# Swapping residues in a minibinder for ribosomal protein uL10

The target is large ribosomal subunit protein uL10 from a Deltaproteobacteria bacterium, possibly just one domain of it. The binder is a helical protein of 94 residues.

Target sequence: MNRQEKSQVVSKFHEKFARAKMAALIDFRGLTVSEATTVRNMLRETESEYHVLKNTLAKLALKDTMLEAVEEDFRGPTAVALTDFDPVGCAKALLQFAKKNEKFQLKAAVVEGKRIDREGIEALSKLPDKEVLLAQLLGVIQAPAARLLAQINAPASQIVGVLQARIDEEKEAGTEAEASA

Starting binder: DRPGAGEELIEILFIAFSDEELAAIFKEIAERLKELLERAETEEERREVRNAMRNLADFFRLLLRALSRKKGDSEEPERVIEDMIDDVMEVLEQ

In silico complex, binder last:
Amino acid sequence: MNRQEKSQVVSKFHEKFARAKMAALIDFRGLTVSEATTVRNMLRETESEYHVLKNTLAKLALKDTMLEAVEEDFRGPTAVALTDFDPVGCAKALLQFAKKNEKFQLKAAVVEGKRIDREGIEALSKLPDKEVLLAQLLGVIQAPAARLLAQINAPASQIVGVLQARIDEEKEAGTEAEASA
Amino acid sequence: DRPGAGEELIEILFIAFSDEELAAIFKEIAERLKELLERAETEEERREVRNAMRNLADFFRLLLRALSRKKGDSEEPERVIEDMIDDVMEVLEQ
Repeated sequence: MNRQEKSQVVSKFHEKFARAKMAALIDFRGLTVSEATTVRNMLRETESEYHVLKNTLAKLALKDTMLEAVEEDFRGPTAVALTDFDPVGCAKALLQFAKKNEKFQLKAAVVEGKRIDREGIEALSKLPDKEVLLAQLLGVIQAPAARLLAQINAPASQIVGVLQARIDEEKEAGTEAEASA
Repeated sequence: DRPGAGEELIEILFIAFSDEELAAIFKEIAERLKELLERAETEEERREVRNAMRNLADFFRLLLRALSRKKGDSEEPERVIEDMIDDVMEVLEQ
């Protein structure tokens, strides 16, 4: 790879790193092409990307981004999982694959500028869905959820879905959160 | 000091939602509460809605505090939230 090609790769990944909400670093030594394809597809389902980049290029690309917090974790064979939108979904997918494949080892991650370790990634994966979080918010402000839902018509479909689910649970007097995350 | 339940929720919301999503959600909640207040027929209903609006303003202040601690170039989210606080408080003063 010549100097011009390296500069293009660094610029491309700098843009990806700068806009990322979460980045996770993975030791992928020993992973087969089939296994790498599987994890790439799993991450794609959460609007996440999976990239392998030489550590020297990654360290250039991460300058002035939140990934500076994990610069020292770029040692050895390292892949990067990125998401702009869904850190919880990304964390769940990474942990699900790691349970099935011991060669896939999570090193560290950065979320919203904060470095987290493997235990932090596990905690992130256990956060409630957006709908549950919005219901918790309405509970904190003690909002009349049924009346609020009746008046929400805007493109806030996520809010509408959460409010309707909470109302349905209250009417049935049953709360069935039996599904695992 | 240890964060309270509101501060923990704010940190989780920042992880789960984009800044634009959060601003839209809070704006929508504030607008719907104002409409509920205008349509309230009983004093109990008015009291409930006004209490929710006060709690929303308090939550916005926690959100502002959390945003001011983040490193970022744009102050657009803070200004939007400050405007929403002012709007809610203006309604409550009527």

The site runs along a largely hydrophobic helical stretch of the target, from Lys130 to Ile141, and extends to Arg147 through Ile152. Beside it lie the target's Lys21, Pro87, Val111 and Glu112.

None of these binders has been made or tested, so all structures and binding effects are predictions. Each design is built on and compared with the reference, the best binder so far. Swaps always refer to binder residues.

## L9K + R32H

Q: Is L9K + R32H a help, a hindrance or neither for binding?

A: A major hindrance, by prediction. In the reference, Leu9 in helix 1 rests on target Gln136 and Leu137, and Arg32 in helix 2 on target Leu148 and Gln151. The variant cannot be placed reliably. A charge beside Leu137 may be costly, though histidine could share the blame.

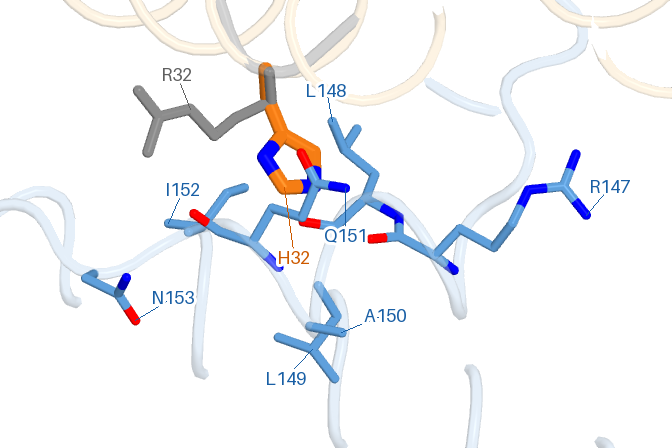
R32H near target Leu148 and Gln151, overlaid on the reference pose, with the old side chain gray, the new one orange and target residues blue. Dashes in these pictures mark polar contacts in a single prediction; the text goes by what most predictions agree on, which may be fewer bonds.

## R39H + V49E

Q: Would R39H + V49E hurt the binder's grip?

A: Yes, it is predicted to weaken binding. Position 39 has no lasting target contact either way. Val49 in helix 3 only grazes target Pro144, whereas glutamate forms a salt bridge with target Arg147. Binder Ile15 also gains target Leu124. These added contacts do not explain the decline.

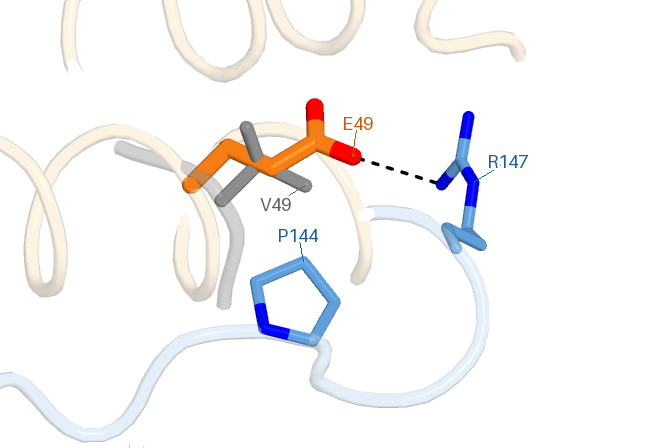
V49E with target Pro144 and Arg147.

## L13Y + I15T

Q: Does L13Y + I15T make a better, worse or equivalent binder?

A: A much worse one, as modelled. In helix 1, Leu13 just brushes target Leu133, while Ile15 sits against target Pro87 and Val111 and makes a backbone hydrogen bond to target Lys21. No dependable pose emerges afterward. Threonine, smaller and more polar, probably suits that greasy patch poorly.

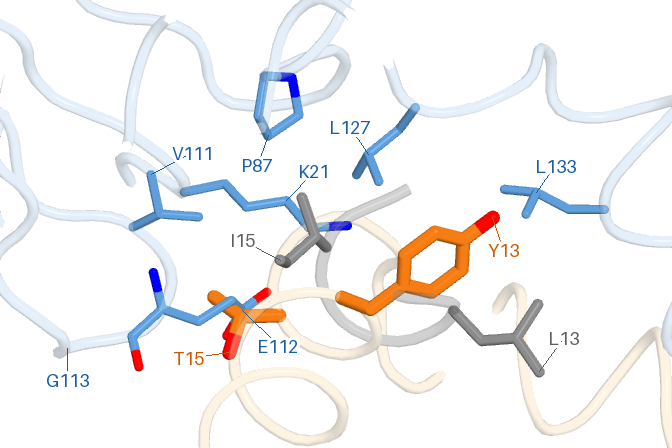
L13Y + I15T overlaid on the reference pose, near target Lys21, Pro87, Val111 and Leu133.

## E35V + L56I

Q: What is the expected effect of E35V + L56I?

A: It is expected to diminish binding sharply. Glu35 has no regular target partner, but Leu56 in helix 3 leans on target Ile141. The variant's placement is uncertain. Both new side chains branch next to the backbone, which may strain their helices.

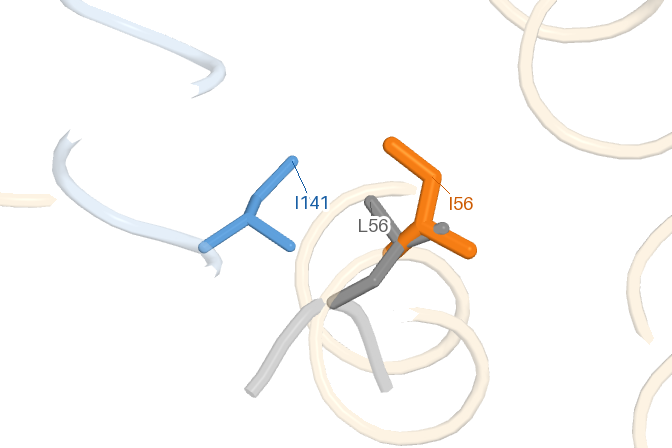
L56I beside target Ile141.

## E28R + R32T

Q: What is the verdict on E28R + R32T?

A: Neither help nor hindrance, the prediction says. Both positions in helix 2 keep their partners: target Ile152 for position 28, and target Leu148 and Gln151 for position 32. These contacts seem to rely more on packing than on a particular charge. The reference stays.

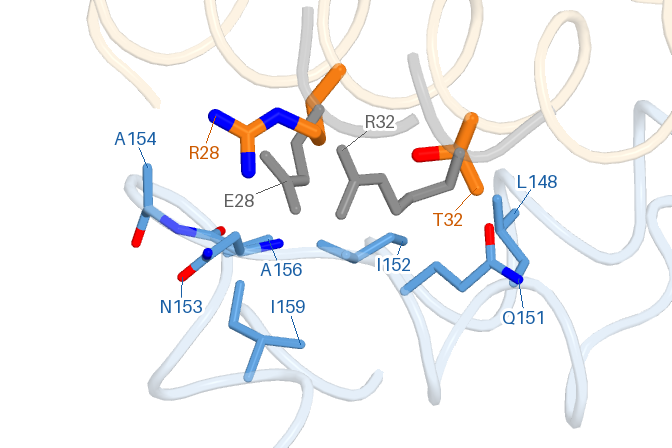
E28R + R32T with target Leu148, Gln151 and Ile152.

## E21D + E28A

Q: Would E21D + E28A loosen the binder's hold?

A: Yes, weaker binding is predicted. Glu21 in helix 2 forms a salt bridge with target Lys130, which the shorter aspartate loses, so reach appears to matter alongside charge. Ala28 gives up target Ile152 and only skims target Ile159. Binder Phe17 also leaves target Leu133.

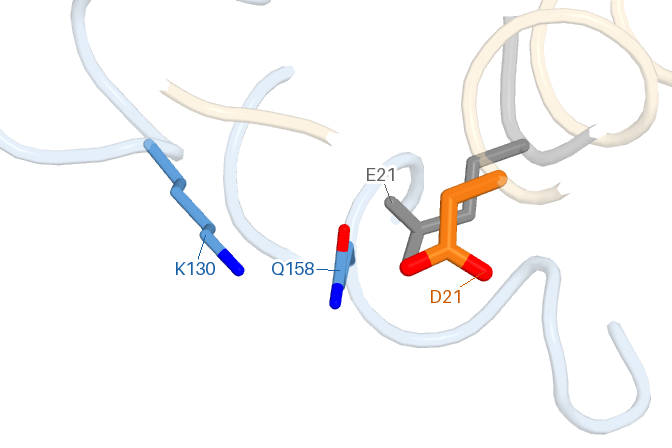
E21D near target Lys130.

## F14N + E21G

Q: Is F14N + E21G better, worse or equivalent?

A: Far worse, as computed. Phe14 in helix 1 hydrogen-bonds through its backbone to target Lys21, and binder Glu21 pairs with target Lys130. The variant finds no convincing pose. Glycine cannot make that salt bridge and may loosen helix 2, though asparagine could contribute too.

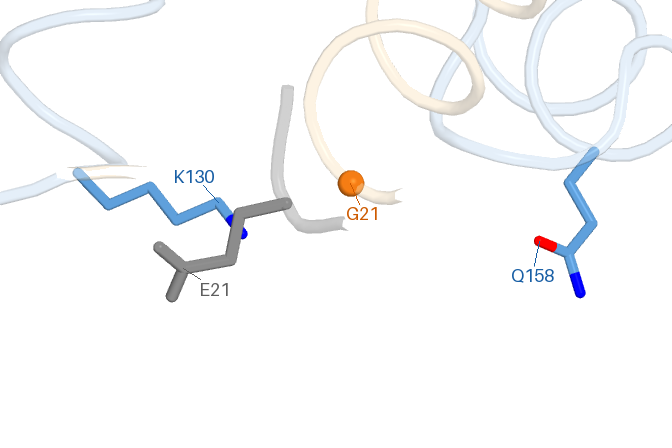
E21G near target Lys130.

## F14Y + I15N

Q: Briefly, what should F14Y + I15N do to binding?

A: It is expected to diminish it greatly. Both original residues make backbone hydrogen bonds to target Lys21, and the variant has no trustworthy placement. Like threonine earlier, asparagine at 15 offers a polar group to target Pro87 and Val111, a plausible but unisolated cause.

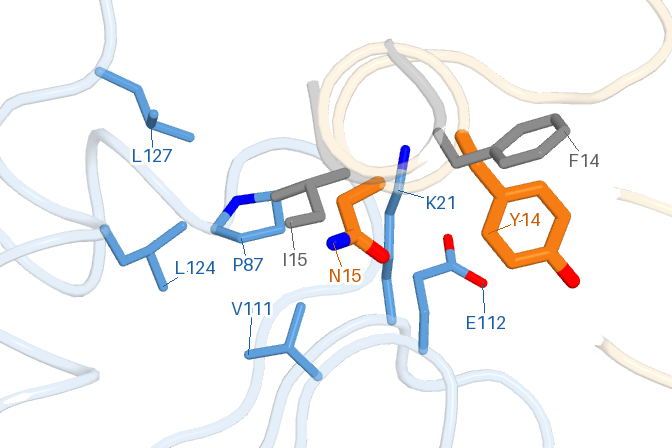
F14Y + I15N overlaid on the reference pose, near target Lys21, Pro87, Val111 and Glu112.

## F14Y + E35S

Q: Does F14Y + E35S help, hinder or do neither?

A: It is predicted to hinder severely. Again no reliable pose appears. Since Glu35 has no stable target contact, suspicion falls on tyrosine, whose hydroxyl may be awkward near the backbone bond to target Lys21. Serine could also weaken helix 2.

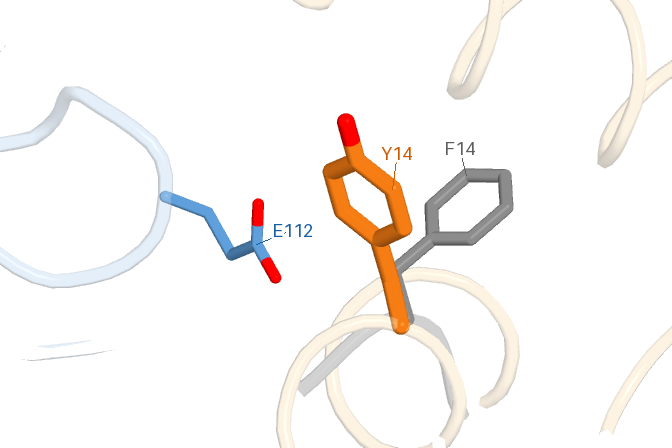
F14Y beside target Glu112.

## F14I + A16V

Q: Would F14I + A16V hurt the grip?

A: No, it is predicted to improve it greatly. Ile14 keeps the backbone bond to target Lys21 and adds contact with target Glu112. Where Ala16 only brushed the surface, valine settles against target Lys130 and Leu133. Elsewhere, binder Glu28 gains target Ile159 and binder Phe26 loses target Leu137.

Compact, branched hydrophobic side chains seem to fit this end of helix 1, although the credit cannot be divided. This design becomes the reference.

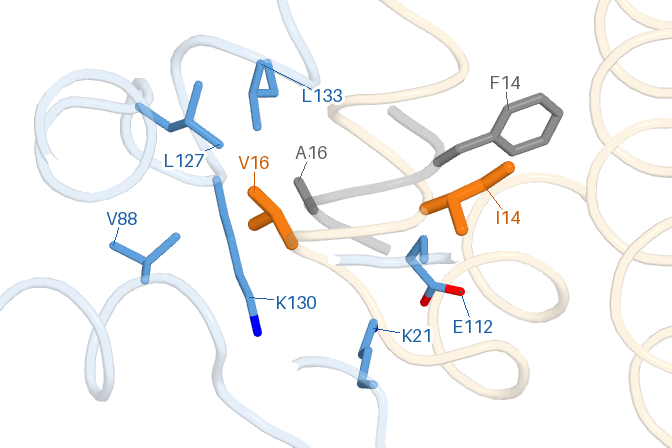
F14I + A16V with target Lys21, Glu112, Lys130 and Leu133.

## I25L + E35D

Q: How does I25L + E35D rate: better, worse or equivalent?

A: About equivalent, as modelled. Leucine at 25 in helix 2 covers target Leu134 as isoleucine does, and Asp35 drops only a glancing contact with target Gln151. Binder Glu28 loses target Ile159, and binder Leu36 loses target Leu148 and Gln151, at no evident cost. The reference is kept.

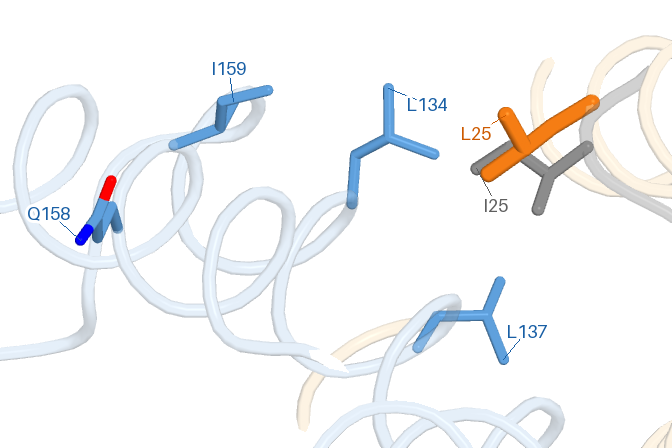
I25L near target Leu134 and Leu137.

## I15F + E48Y

Q: What effect is expected from I15F + E48Y?

A: A steep drop in predicted binding. Phe15 keeps isoleucine's contacts and also reaches target Glu112, Leu124 and Leu127. However, the pose shifts, binder Ile14 and Phe17 lose their backbone bonds to target Lys21, and Ile14 leaves target Glu112. The ring may be too bulky.

In helix 3, Tyr48 also trades glutamate's salt bridge with target Arg147 for packing against target Ala145 and Leu148.

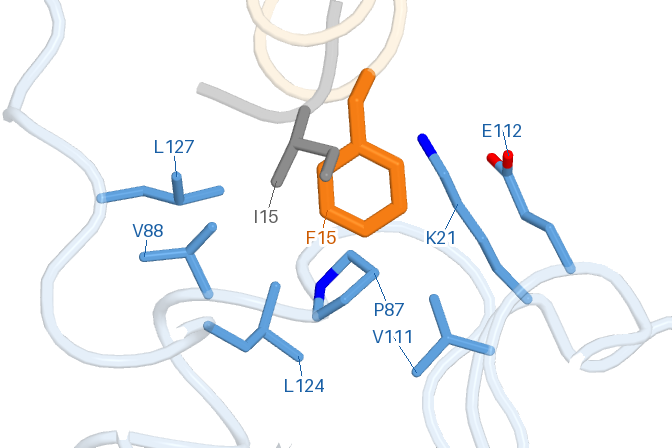
I15F among target Lys21, Pro87, Val111, Glu112, Leu124 and Leu127.

## A52M + K70M

Q: Is A52M + K70M a help, a hindrance or neither?

A: A predicted hindrance. Ala52 in helix 3 lies lightly against target Ile141 through Pro144, while methionine presses on Gln142. Loop residue 70 still touches target Glu112, and binder Lys71 gains a salt bridge to it.

The binder moves: its Leu13 and Phe26 gain target Leu137, but its helix 2 loses target Arg147, Leu148 and Ile159. Position 52 may have little spare room.

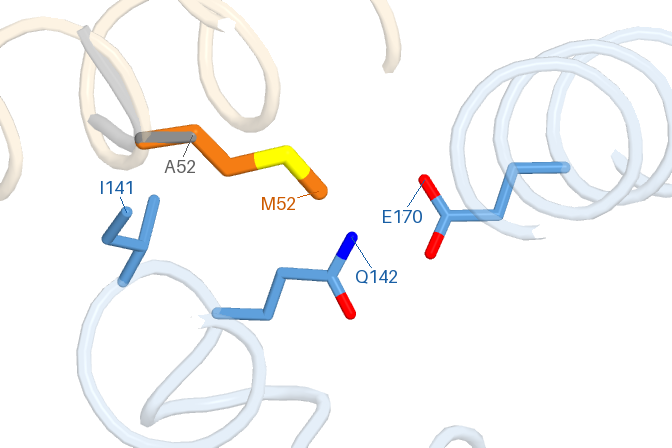
A52M near target Ile141 and Gln142, with the old binder overlaid on the new pose.

## I12K + P77Y

Q: Would I12K + P77Y weaken the grip?

A: No, it is predicted to strengthen it. Lys12 in helix 1 retains isoleucine's contacts with target Leu127 and Leu133, presumably through its hydrocarbon stem. Position 77 has no steady target contact either way, though replacing proline may stabilize helix 4.

Binder Leu9, Ile15 and Phe26 gain target Val140, Leu127 and Leu137, respectively. Either swap could be responsible, and both pass into the new reference.

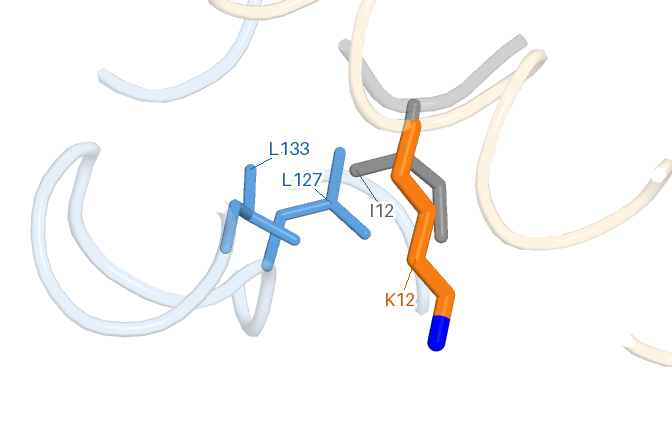
I12K with target Leu127 and Leu133.

## V16H + L56N

Q: Does V16H + L56N give a better, worse or equivalent binder?

A: Much worse, by prediction. His16 exchanges target Leu127 for Val88 and hydrogen-bonds to the backbone of target Pro128. Asn56 still meets target Ile141, but with a polar side chain.

The binder's Glu21 salt bridge to target Lys130 disappears, as do its Leu9 and Phe17 contacts with target Val140 and Leu133. The new hydrogen bond apparently cannot offset poorer hydrophobic fit.

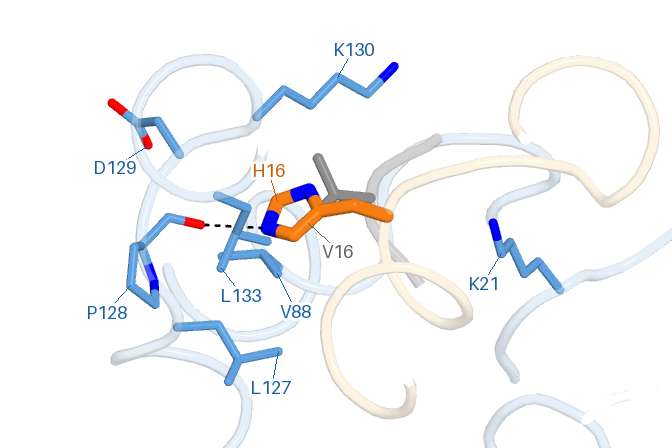
V16H among target Val88, Leu127, Pro128, Lys130 and Leu133.

## D1S + L67M

Q: In short, what is expected of D1S + L67M?

A: Essentially no effect on predicted binding. Neither the binder's first residue nor position 67 in helix 3 engages the target consistently, before or after. The reference is unchanged.

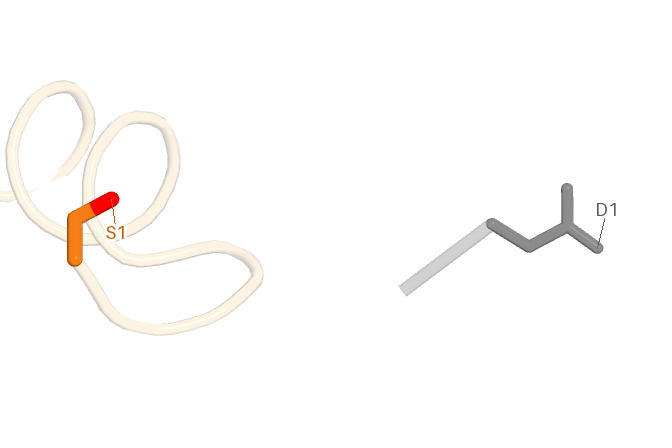
D1S with the old binder overlaid on the new pose and no target residue close enough to draw.

## N51Q + F59M

Q: Does N51Q + F59M help, hinder or do neither?

A: Neither, as computed. In helix 3, Gln51 loses asparagine's hydrogen bond to target Gln142 and only grazes it and Ile141. Met59 covers target Leu137, Val140 and Ile141 as phenylalanine does, suggesting this patch needs no aromatic ring. The reference stays.

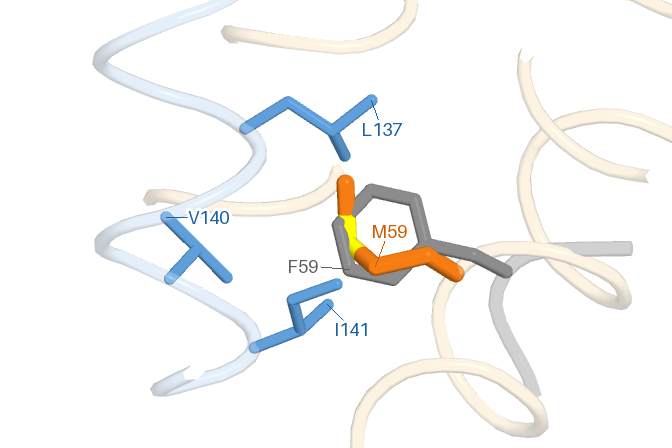
F59M with target Leu137, Val140 and Ile141.

## V16A + A52F

Q: Would V16A + A52F hurt the grip?

A: Yes, it is predicted to weaken binding greatly. Alanine barely reaches target Leu127, Lys130 and Leu133, which valine sits firmly against. Phe52 meets target Gln142, Ala145 and Leu149.

Binder Phe17 and Asn51 lose their hydrogen bonds to target Lys21 and Gln142, and binder Arg32 leaves target Leu148. Too little side chain at 16 and too much at 52 may both contribute.

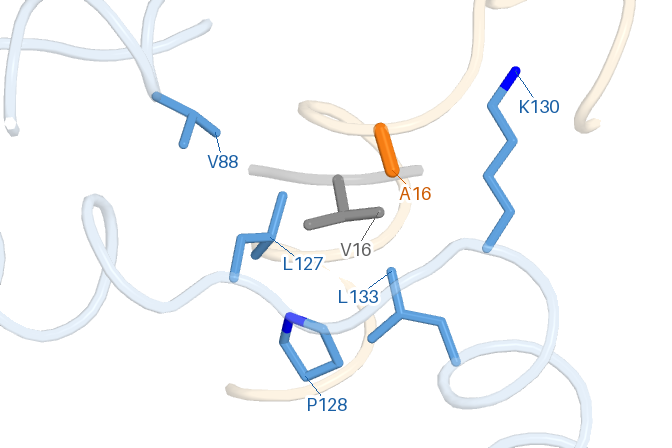
V16A near target Leu127, Lys130 and Leu133.

## The resulting binder

The best design carries I12K + F14I + A16V + P77Y. Its interface is modelled with confidence, and its predicted binding is far better than the starting binder's.

Final sequence: DRPGAGEELIEKLIIVFSDEELAAIFKEIAERLKELLERAETEEERREVRNAMRNLADFFRLLLRALSRKKGDSEEYERVIEDMIDDVMEVLEQ

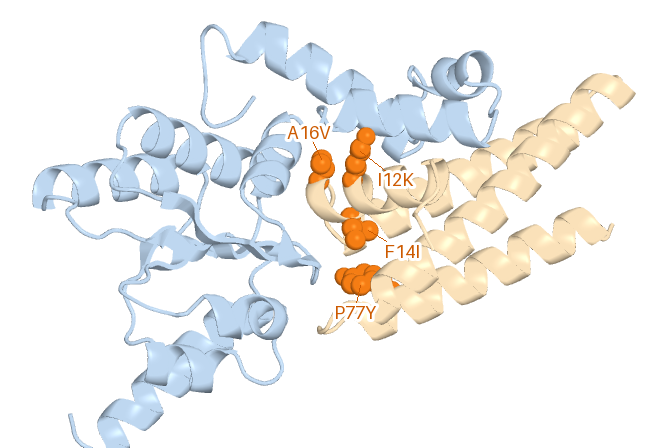
The final complex, with the target pale blue, the binder pale orange and side chains that differ from the start shown as orange spheres.

## What this target wants

Because the swaps come in pairs, these preferences are inferences. The predictions favor compact hydrophobic residues at binder positions 14 to 16: Ile14 beside target Glu112, Ile15 on target Pro87 and Val111, and Val16 on target Leu127 and Leu133. The backbones of binder residues 14, 15 and 17 should stay hydrogen-bonded to target Lys21.

They also favor hydrophobic cover for target Leu137, Val140 and Ile141, supplied by binder Leu9, Leu56 and Phe59, with methionine tolerated at 59. Glutamates at binder positions 21 and 48 provide salt bridges to target Lys130 and Arg147. Position 12 accepts lysine, while 28 and 32 tolerate some change in charge.

The predictions disfavor designs with polar or aromatic replacements at 14 to 16, lysine at 9, a shorter residue at 21, bulk at 52, or isoleucine or asparagine at 56. An added contact appears to be worth little if the existing ones are disturbed.